# A nanobody against an actinomycete glyoxalase

Our target is a glyoxalase from Actinomycetes, possibly one domain of a larger protein. The site is a surface of beta strands and adjoining loops, mixing hydrophobic and charged side chains.

The target sequence: MIQPISYVELNSPDLDATSSFLSAAFGWRPQPFAAPDYLVAAHGDAAGVDTGIMPSRDGQPRAIPVIRVEEMAAAIERVRRHGGTVVVEPFTITGVGQGCYITDPAGLLIGLHAYDAAA

The starting nanobody: EVQLQASGGGFVQPGGSLRLSCAASGSGSLTFPVGWFRQAPGKEREFVSAIEGNKKEKSYYADSVKGRFTISRDNSKNTVYLQMNSLRAEDTATYYCAPAFGYFAADNDDYWGQGTQVTVSS

This is the structural model for those sequences.
């Protein structure tokens, strides 16, 4: 069963500059979610994926694709079985579910989300 | 399931040197960007230095440590090092190593661990 990319995280060295640019150029409406410096652009009825915009931890710009998985534990088992590595163990995203970060066998950074309404 | 453990802190006089280690354990290797961060009492945690993953040697430094600190990686030992030279009193802090990306993981105390204390004093 296909588990799609459902979210992207943009790590920006200048949160305000990135947010203002995306708003002006592409009509995004980033809004704070869970913290003042974590923004989410929800695209509503438009085709595409919601996107997080957050401060870069080391000053380097990054975009990390996030795959929505049905169940986090089972996804992690498949990741390990197929040569991937769990880099950041599952953590709770309040009101959403669980997040996780992995690398594939080539070292590509990928996020995982498992939706859990009880979060 | 990579676990990062910082070590090598200690007491040192101004102008002295110290080398910190960030050892990866578990079933993974250091194929992702790793950063050093520090937190002095009463201050927010701040970025110090980071190094890219894989075979790349590209590294980044906060302005306050450029020219004095050097980050490096030894893949054979699965360890990232921070060589700190010309230490100053303002470098006194608890030093942490952690992935240099993402958001919610950065707010999780488990990923910051206990860190390693560096104290620069006469």
């Amino acid at each position: 069963m296909i588990q799609p990319i459902s979210y992207v995280e943009l790590n920006s060295p200048d949160l305000d500059a990135t947010s203002s640019f995306l708003s002006a150029a592409f009509g995004w409406r980033p809004q704070p979610f869970a913290a003042p410096d974590y923004l989410v652009a929800a695209h509503g009825d438009a085709a595409g994926v919601d996107t997080g915009i957050m401060p870069s931890r080391d000053g380097q710009p990054r975009a990390i694709p996030v795959i929505r998985v049905e169940e986090m534990a089972a996804a992690i088992e498949r990741v390990r079985r197929h040569g991937g590595t769990v880099v950041v163990e599952p953590f709770t995203i309040t009101g959403v579910g669980q997040g996780c970060y992995i690398t594939d066998p080539a070292g590509l950074l990928i996020g995982l989300h498992a939706y859990d309404a009880a979060a | 399931e990579v676990q990062l453990q910082a070590s090598g802190g200690g007491f040192v006089q101004p102008g002295g040197s110290l080398r910190l280690s960030c050892a990866a354990s578990g079933s993974g290797s250091l194929t992702f960007p790793v950063g050093w961060f520090r937190q002095a009492p009463g201050k927010e945690r701040e970025f110090v230095s980071a190094i890219e993953g894989n075979k790349k040697e590209k590294s980044y430094y906060a302005d306050s440590v450029k020219g004095r600190f050097t980050i490096s990686r030894d893949n054979s030992k699965n360890t990232v090092y921070l060589q700190m030279n010309s230490l100053r009193a303002e470098d006194t802090a608890t030093y942490y190593c952690a992935p240099a990306f993402g958001y919610f993981a950065a707010d999780n105390d488990d990923y910051w661990g206990q860190g390693t204390q560096v104290t620069v004093s006469s």

Numbering runs sequentially along each chain, without an antibody scheme. Every structure and binding effect here is predicted, and none is measured. Each design is compared with the best so far, which we call the parent, and mutations are always in the binder.

## CDR3 and the neighbouring loops

We begin with leucine in place of Phe32, threonine in place of Glu52 and tryptophan in place of Phe101. On the target, Phe32 touches Val87, Glu52 forms a salt bridge with Arg62, and Phe101 lies against Ile64, Val87, Tyr101 and Leu109. The design comes out far behind in the prediction, with no reliable pose. Lost charge pairing or an oversized ring could be responsible.

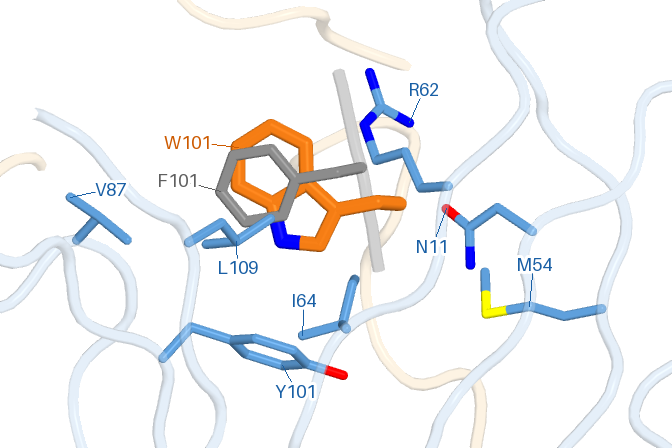
Tryptophan in place of Phe101 near target Ile64, Tyr101 and Leu109, with the old side chain gray, the new orange and target residues blue. Only one of the repeated predictions is pictured each time, with dashes for its possible hydrogen bonds; the text goes by what most predictions agree on, which may be fewer bonds.

Now take valine in place of Phe101, alone on that hydrophobic patch. This comes out ahead in the prediction and becomes the parent. Valine keeps the target's Ile64 and Leu109, while binder Thr31 gains contact with target Thr103. Several backbone hydrogen bonds disappear, so the contacts do not readily explain the gain.

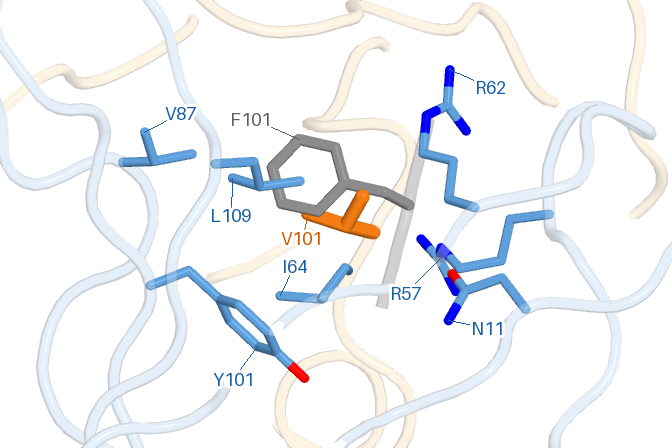
Valine in place of Phe101, with target Ile64, Val87 and Leu109.

Next is glutamine in place of Gly102, a CDR3 residue that only grazes the target's Arg57 and Tyr101. The prediction puts it far behind, without a dependable pose. Perhaps the loop, as arranged in this parent, cannot accommodate a side chain there.

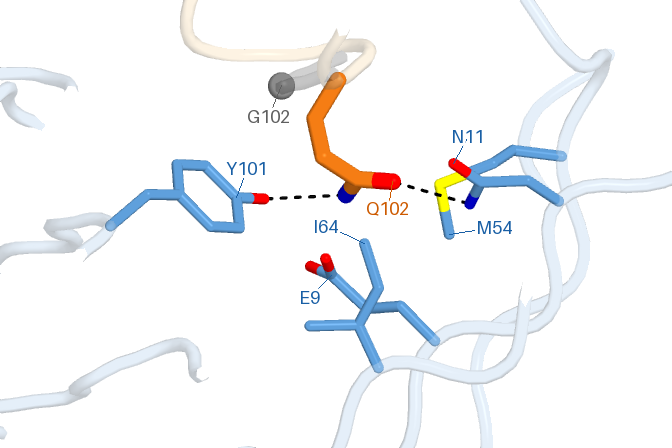
Glutamine in place of Gly102, with target Asn11, Met54 and Ile64.

Consider tryptophan in place of both Pro33 and Ala100, with leucine in place of Ala105. The old residues touch the target's Arg62, Asp58 and Phe91, respectively. This design falls far behind and has no trustworthy placement. Enlarging three small contact residues together plausibly crowds the interface.

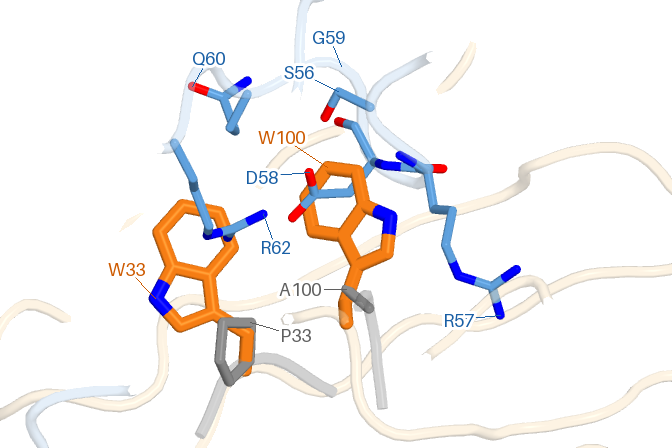
Tryptophan in place of Pro33 and Ala100, overlaid on the parent's pose near target Asp58 and Arg62.

Then come tyrosine in place of Ser29, leucine in place of Val101 and alanine in place of Tyr111. Ser29 brushes target Thr85, Val101 meets target Ile64 and Leu109, and Tyr111 rests on target Val88. Again the prediction is far behind, with no settled pose. We cannot separate added bulk at 29 and 101 from lost packing at 111.

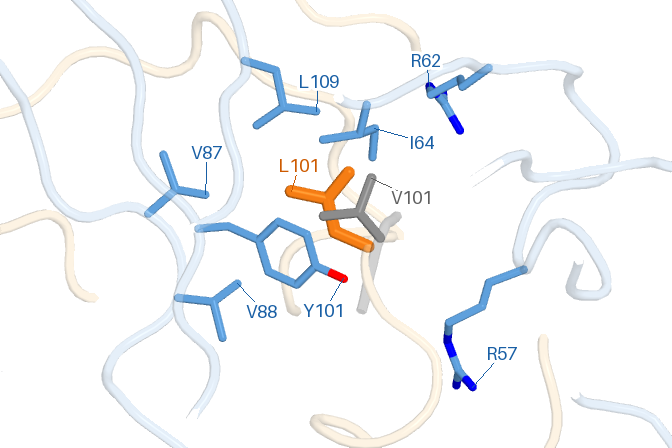
Leucine in place of Val101, with target Ile64 and Leu109.

## CDR1 and the middle of CDR3

In CDR1 we put methionine in place of Phe32, which lies on the target's Val87. The design comes out ahead in the prediction and is carried forward. Methionine retains that contact; binder Asn54 now reaches target Gly107, and the backbone of binder Val101 bonds to target Arg57. A flexible hydrophobic chain may let the loops settle more comfortably.

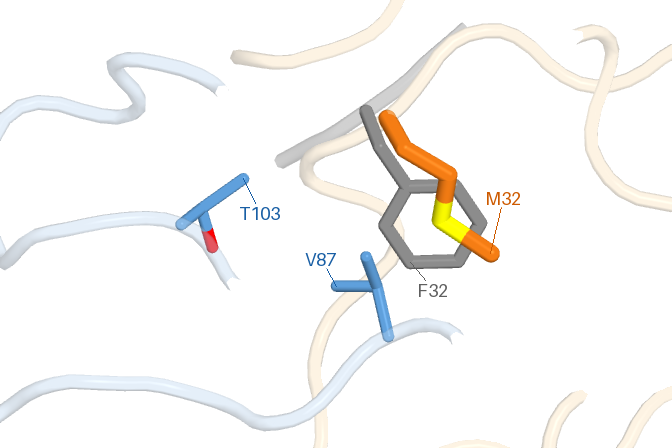
Methionine in place of Phe32, with target Val87 and Thr103.

Now we combine glycine in place of Ser29, phenylalanine in place of Val101 and glutamine in place of Gly102. Ser29 has no lasting contact, Val101 touches target Arg62, Ile64 and Leu109, and the backbones at 101 and 102 both bond to target Arg57. The combination moves ahead in the prediction, giving us a new parent.

Gly29 makes a backbone-to-backbone hydrogen bond with target Val86, and Phe101 covers target Ile64, Tyr101 and Leu109. Gln102 lies along target Met54, Pro55 and Arg57, its backbone bonded to target Asn11. Binder Tyr103 also gains packing on target Val88, Phe91 and Tyr101. No single mutation earns the credit, but glutamine was far behind on its own earlier, so its effect apparently depends on its surroundings.

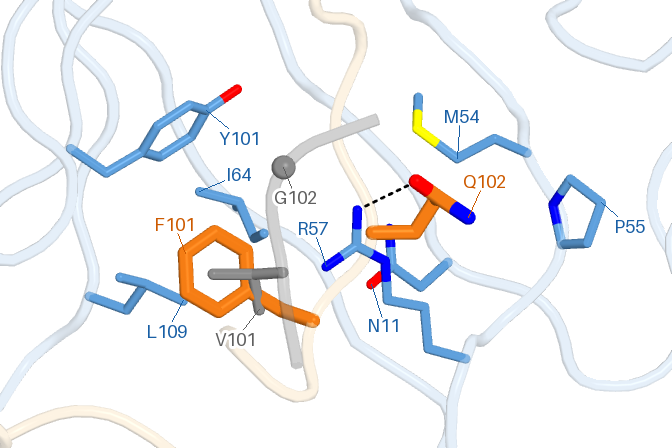
Phenylalanine in place of Val101 and glutamine in place of Gly102, with target Asn11, Met54, Arg57 and Tyr101.

What about asparagine in place of Thr31, which both packs against and hydrogen-bonds to the target's Thr103? The prediction is about level, and the parent stays. Asparagine keeps the bond without the packing, suggesting that this packing matters little.

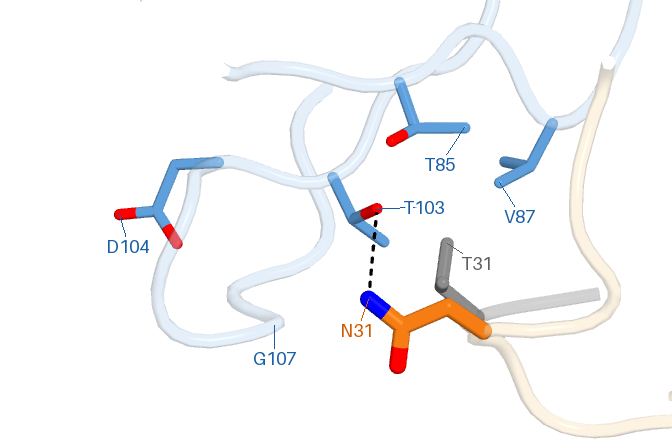
Asparagine in place of Thr31, with target Val87 and Thr103.

Asparagine in place of Thr31 now joins phenylalanine in place of Met32 and isoleucine in place of Ala100. The parent's residues contact target Thr103, Val87 and Asp58, respectively. This lands far behind, lacking a credible pose. Asparagine alone was neutral and earlier parents carried Phe32, so suspicion falls on branched isoleucine beside the target's Asp58, though nothing isolates it.

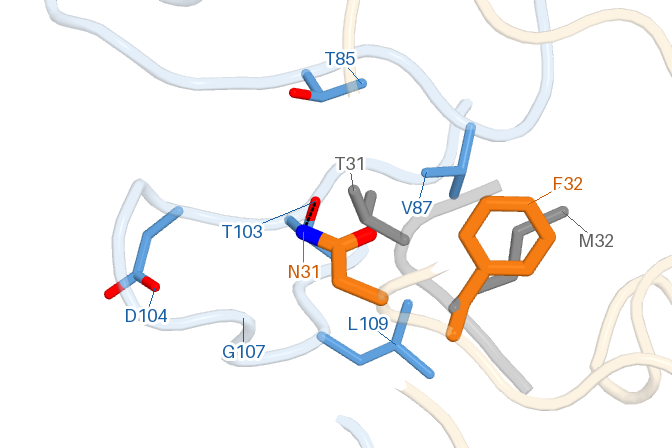
Asparagine in place of Thr31 and phenylalanine in place of Met32, with target Val87 and Thr103.

We turn to proline in place of Gln102, the residue bonded to target Asn11 and lying along target Met54, Pro55 and Arg57. It comes out far behind in the prediction, and no clear pose emerges. Proline lacks a backbone NH and restricts the chain's shape, either of which could disrupt this stretch.

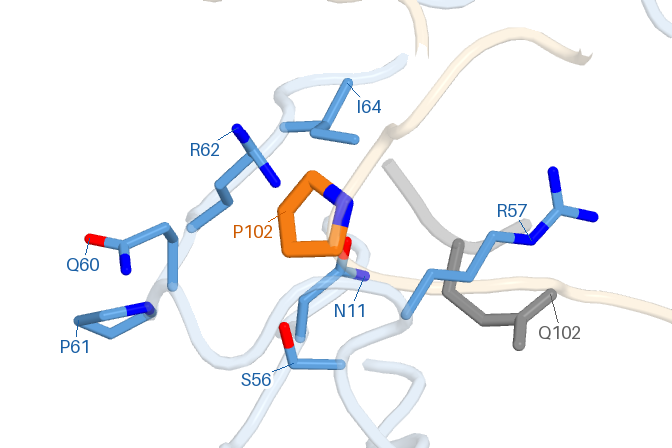
Proline in place of Gln102, overlaid on the parent's pose near target Asn11 and Arg57.

The next design has asparagine in place of Gly29, valine in place of Met32 and glycine in place of Ala98. Gly29 bonds to target Val86, Met32 touches target Val87, and Ala98 skims target Arg57. It trails far behind, its placement uncertain. The two CDR1 mutations may disturb the fit along the target strand, or glycine may loosen CDR3.

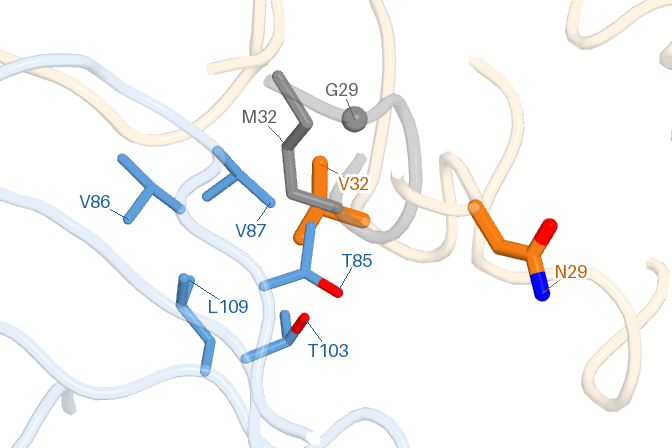
Asparagine in place of Gly29 and valine in place of Met32, with target Val86 and Val87.

## The CDR2 edge and the length of CDR3

In CDR2 we try serine in place of Asn54, which has no persistent contact in this parent. The design comes out roughly even and is not kept. Serine makes no steady contact either, as we might expect at the rim.

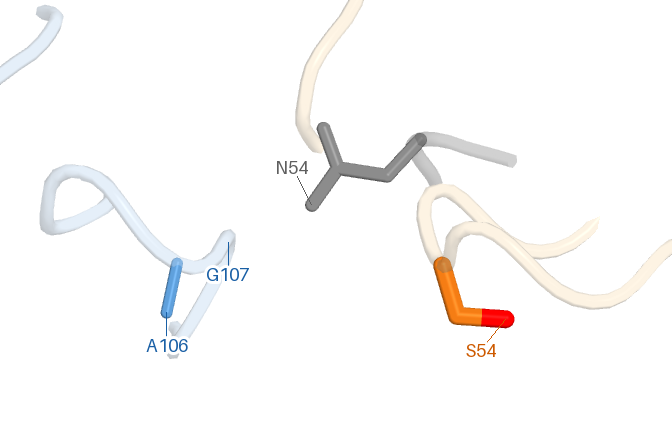
Serine in place of Asn54, with target Ala106 and Gly107.

Back in CDR3, take proline in place of Gln102, phenylalanine in place of Tyr103 and glycine in place of Phe104. Gln102 holds the contacts around target Asn11 and Met54; Tyr103 touches target Val88, Phe91 and Tyr101; and Phe104 touches target Ala34, Tyr38 and Ile93. The prediction leaves this far behind, in a different pose. Pro102 now meets target Tyr7 and His113, Phe103 lies among target residues including Tyr7, Val66 and Phe91, and Gly104 makes only glancing contact. Proline at 102 may suffice to explain the drop, given its result alone.

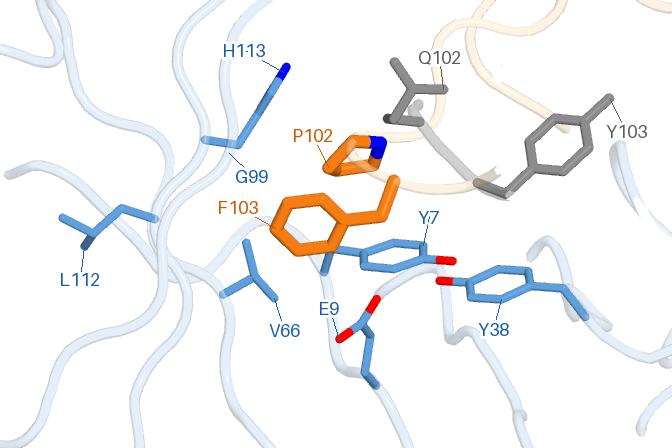
Proline in place of Gln102 and phenylalanine in place of Tyr103, with the parent overlaid on the new pose near target Tyr7, Val66 and His113.

Now consider proline in place of both Phe104 and Ala106, with glutamine in place of Tyr111. Phe104 sits on target Ala34, Tyr38 and Ile93, Ala106 has no regular contact, and Tyr111 hardly reaches target Arg57. This set comes out ahead in the prediction and is kept. Pro104 fits against target Glu9, Tyr38 and Met54, Gln111 hydrogen-bonds to target Arg57, and Pro106 has no steady partner. A stiffer loop and the added bond could both contribute.

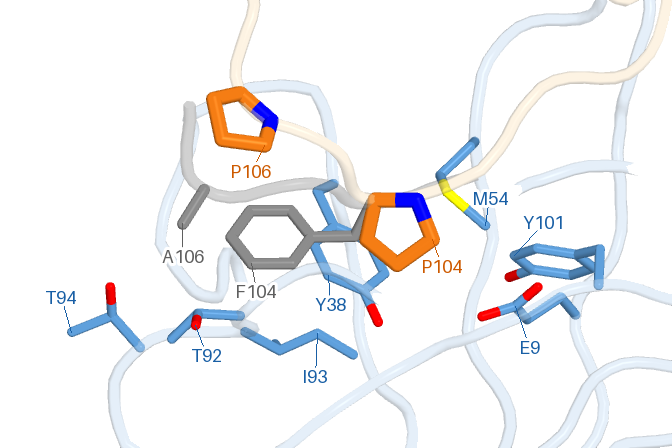
Proline in place of Phe104 and Ala106, with target Glu9, Tyr38 and Met54.

Then we put aspartate in place of Ala100, which touches target Asp58 and bonds through its backbone to target Arg62. The design comes out behind in the prediction. Both contacts survive, but two negative charges now sit close together, and repulsion is the likely cost. Binder Asp107 gains a hydrogen bond to target Thr94, while binder Ala50 loses target Asp58 and binder Gln102 loses target Pro55.

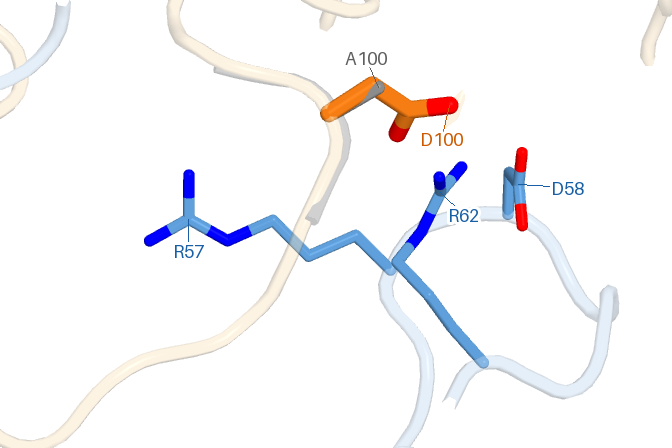
Aspartate in place of Ala100, with target Arg57, Asp58 and Arg62.

## The whole interface

The best design carries Gly29, Met32, Gln102, Pro104, Pro106 and Gln111, with its original Phe101 restored. It comes out far ahead of the start in the prediction, with a confidently modelled interface.

Its sequence: EVQLQASGGGFVQPGGSLRLSCAASGSGGLTMPVGWFRQAPGKEREFVSAIEGNKKEKSYYADSVKGRFTISRDNSKNTVYLQMNSLRAEDTATYYCAPAFQYPAPDNDDQWGQGTQVTVSS

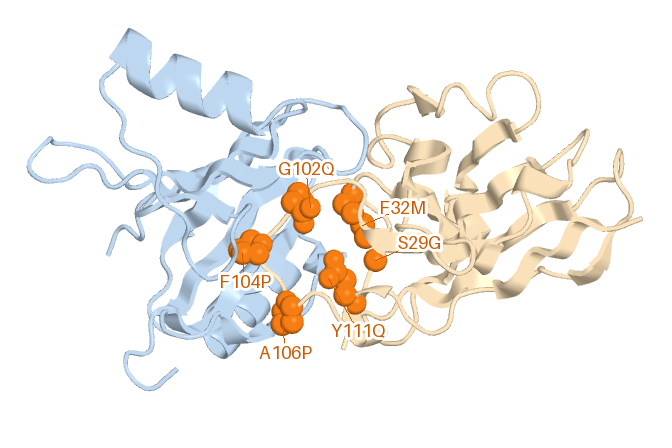
The final complex, with the target pale blue, the binder pale orange and side chains that differ from the start as orange spheres.

What does this target want? The predictions favor a hydrophobic binder residue at 101 against target Ile64 and Leu109; valine and phenylalanine each serve in the right context. They favor flexible methionine at 32 on target Val87, and the best design adds backbone pairing from Gly29 to target Val86 and a polar residue at 31 facing target Thr103.

Target Arg57 is a hub, contacted by binder Phe37 and Trp112 and hydrogen-bonded by Gln102, Gln111 and the CDR3 backbone. Binder Glu52 pairs with target Arg62, aromatic Tyr103 covers target Val88 and Phe91, and compact Pro104 meets target Tyr38 and Met54, though none of these three is tested alone.

The predictions favor keeping binder position 100 small and uncharged beside target Asp58. They weigh against proline at 102, against glutamine there without supporting neighbours, and against enlarging several contact residues at once.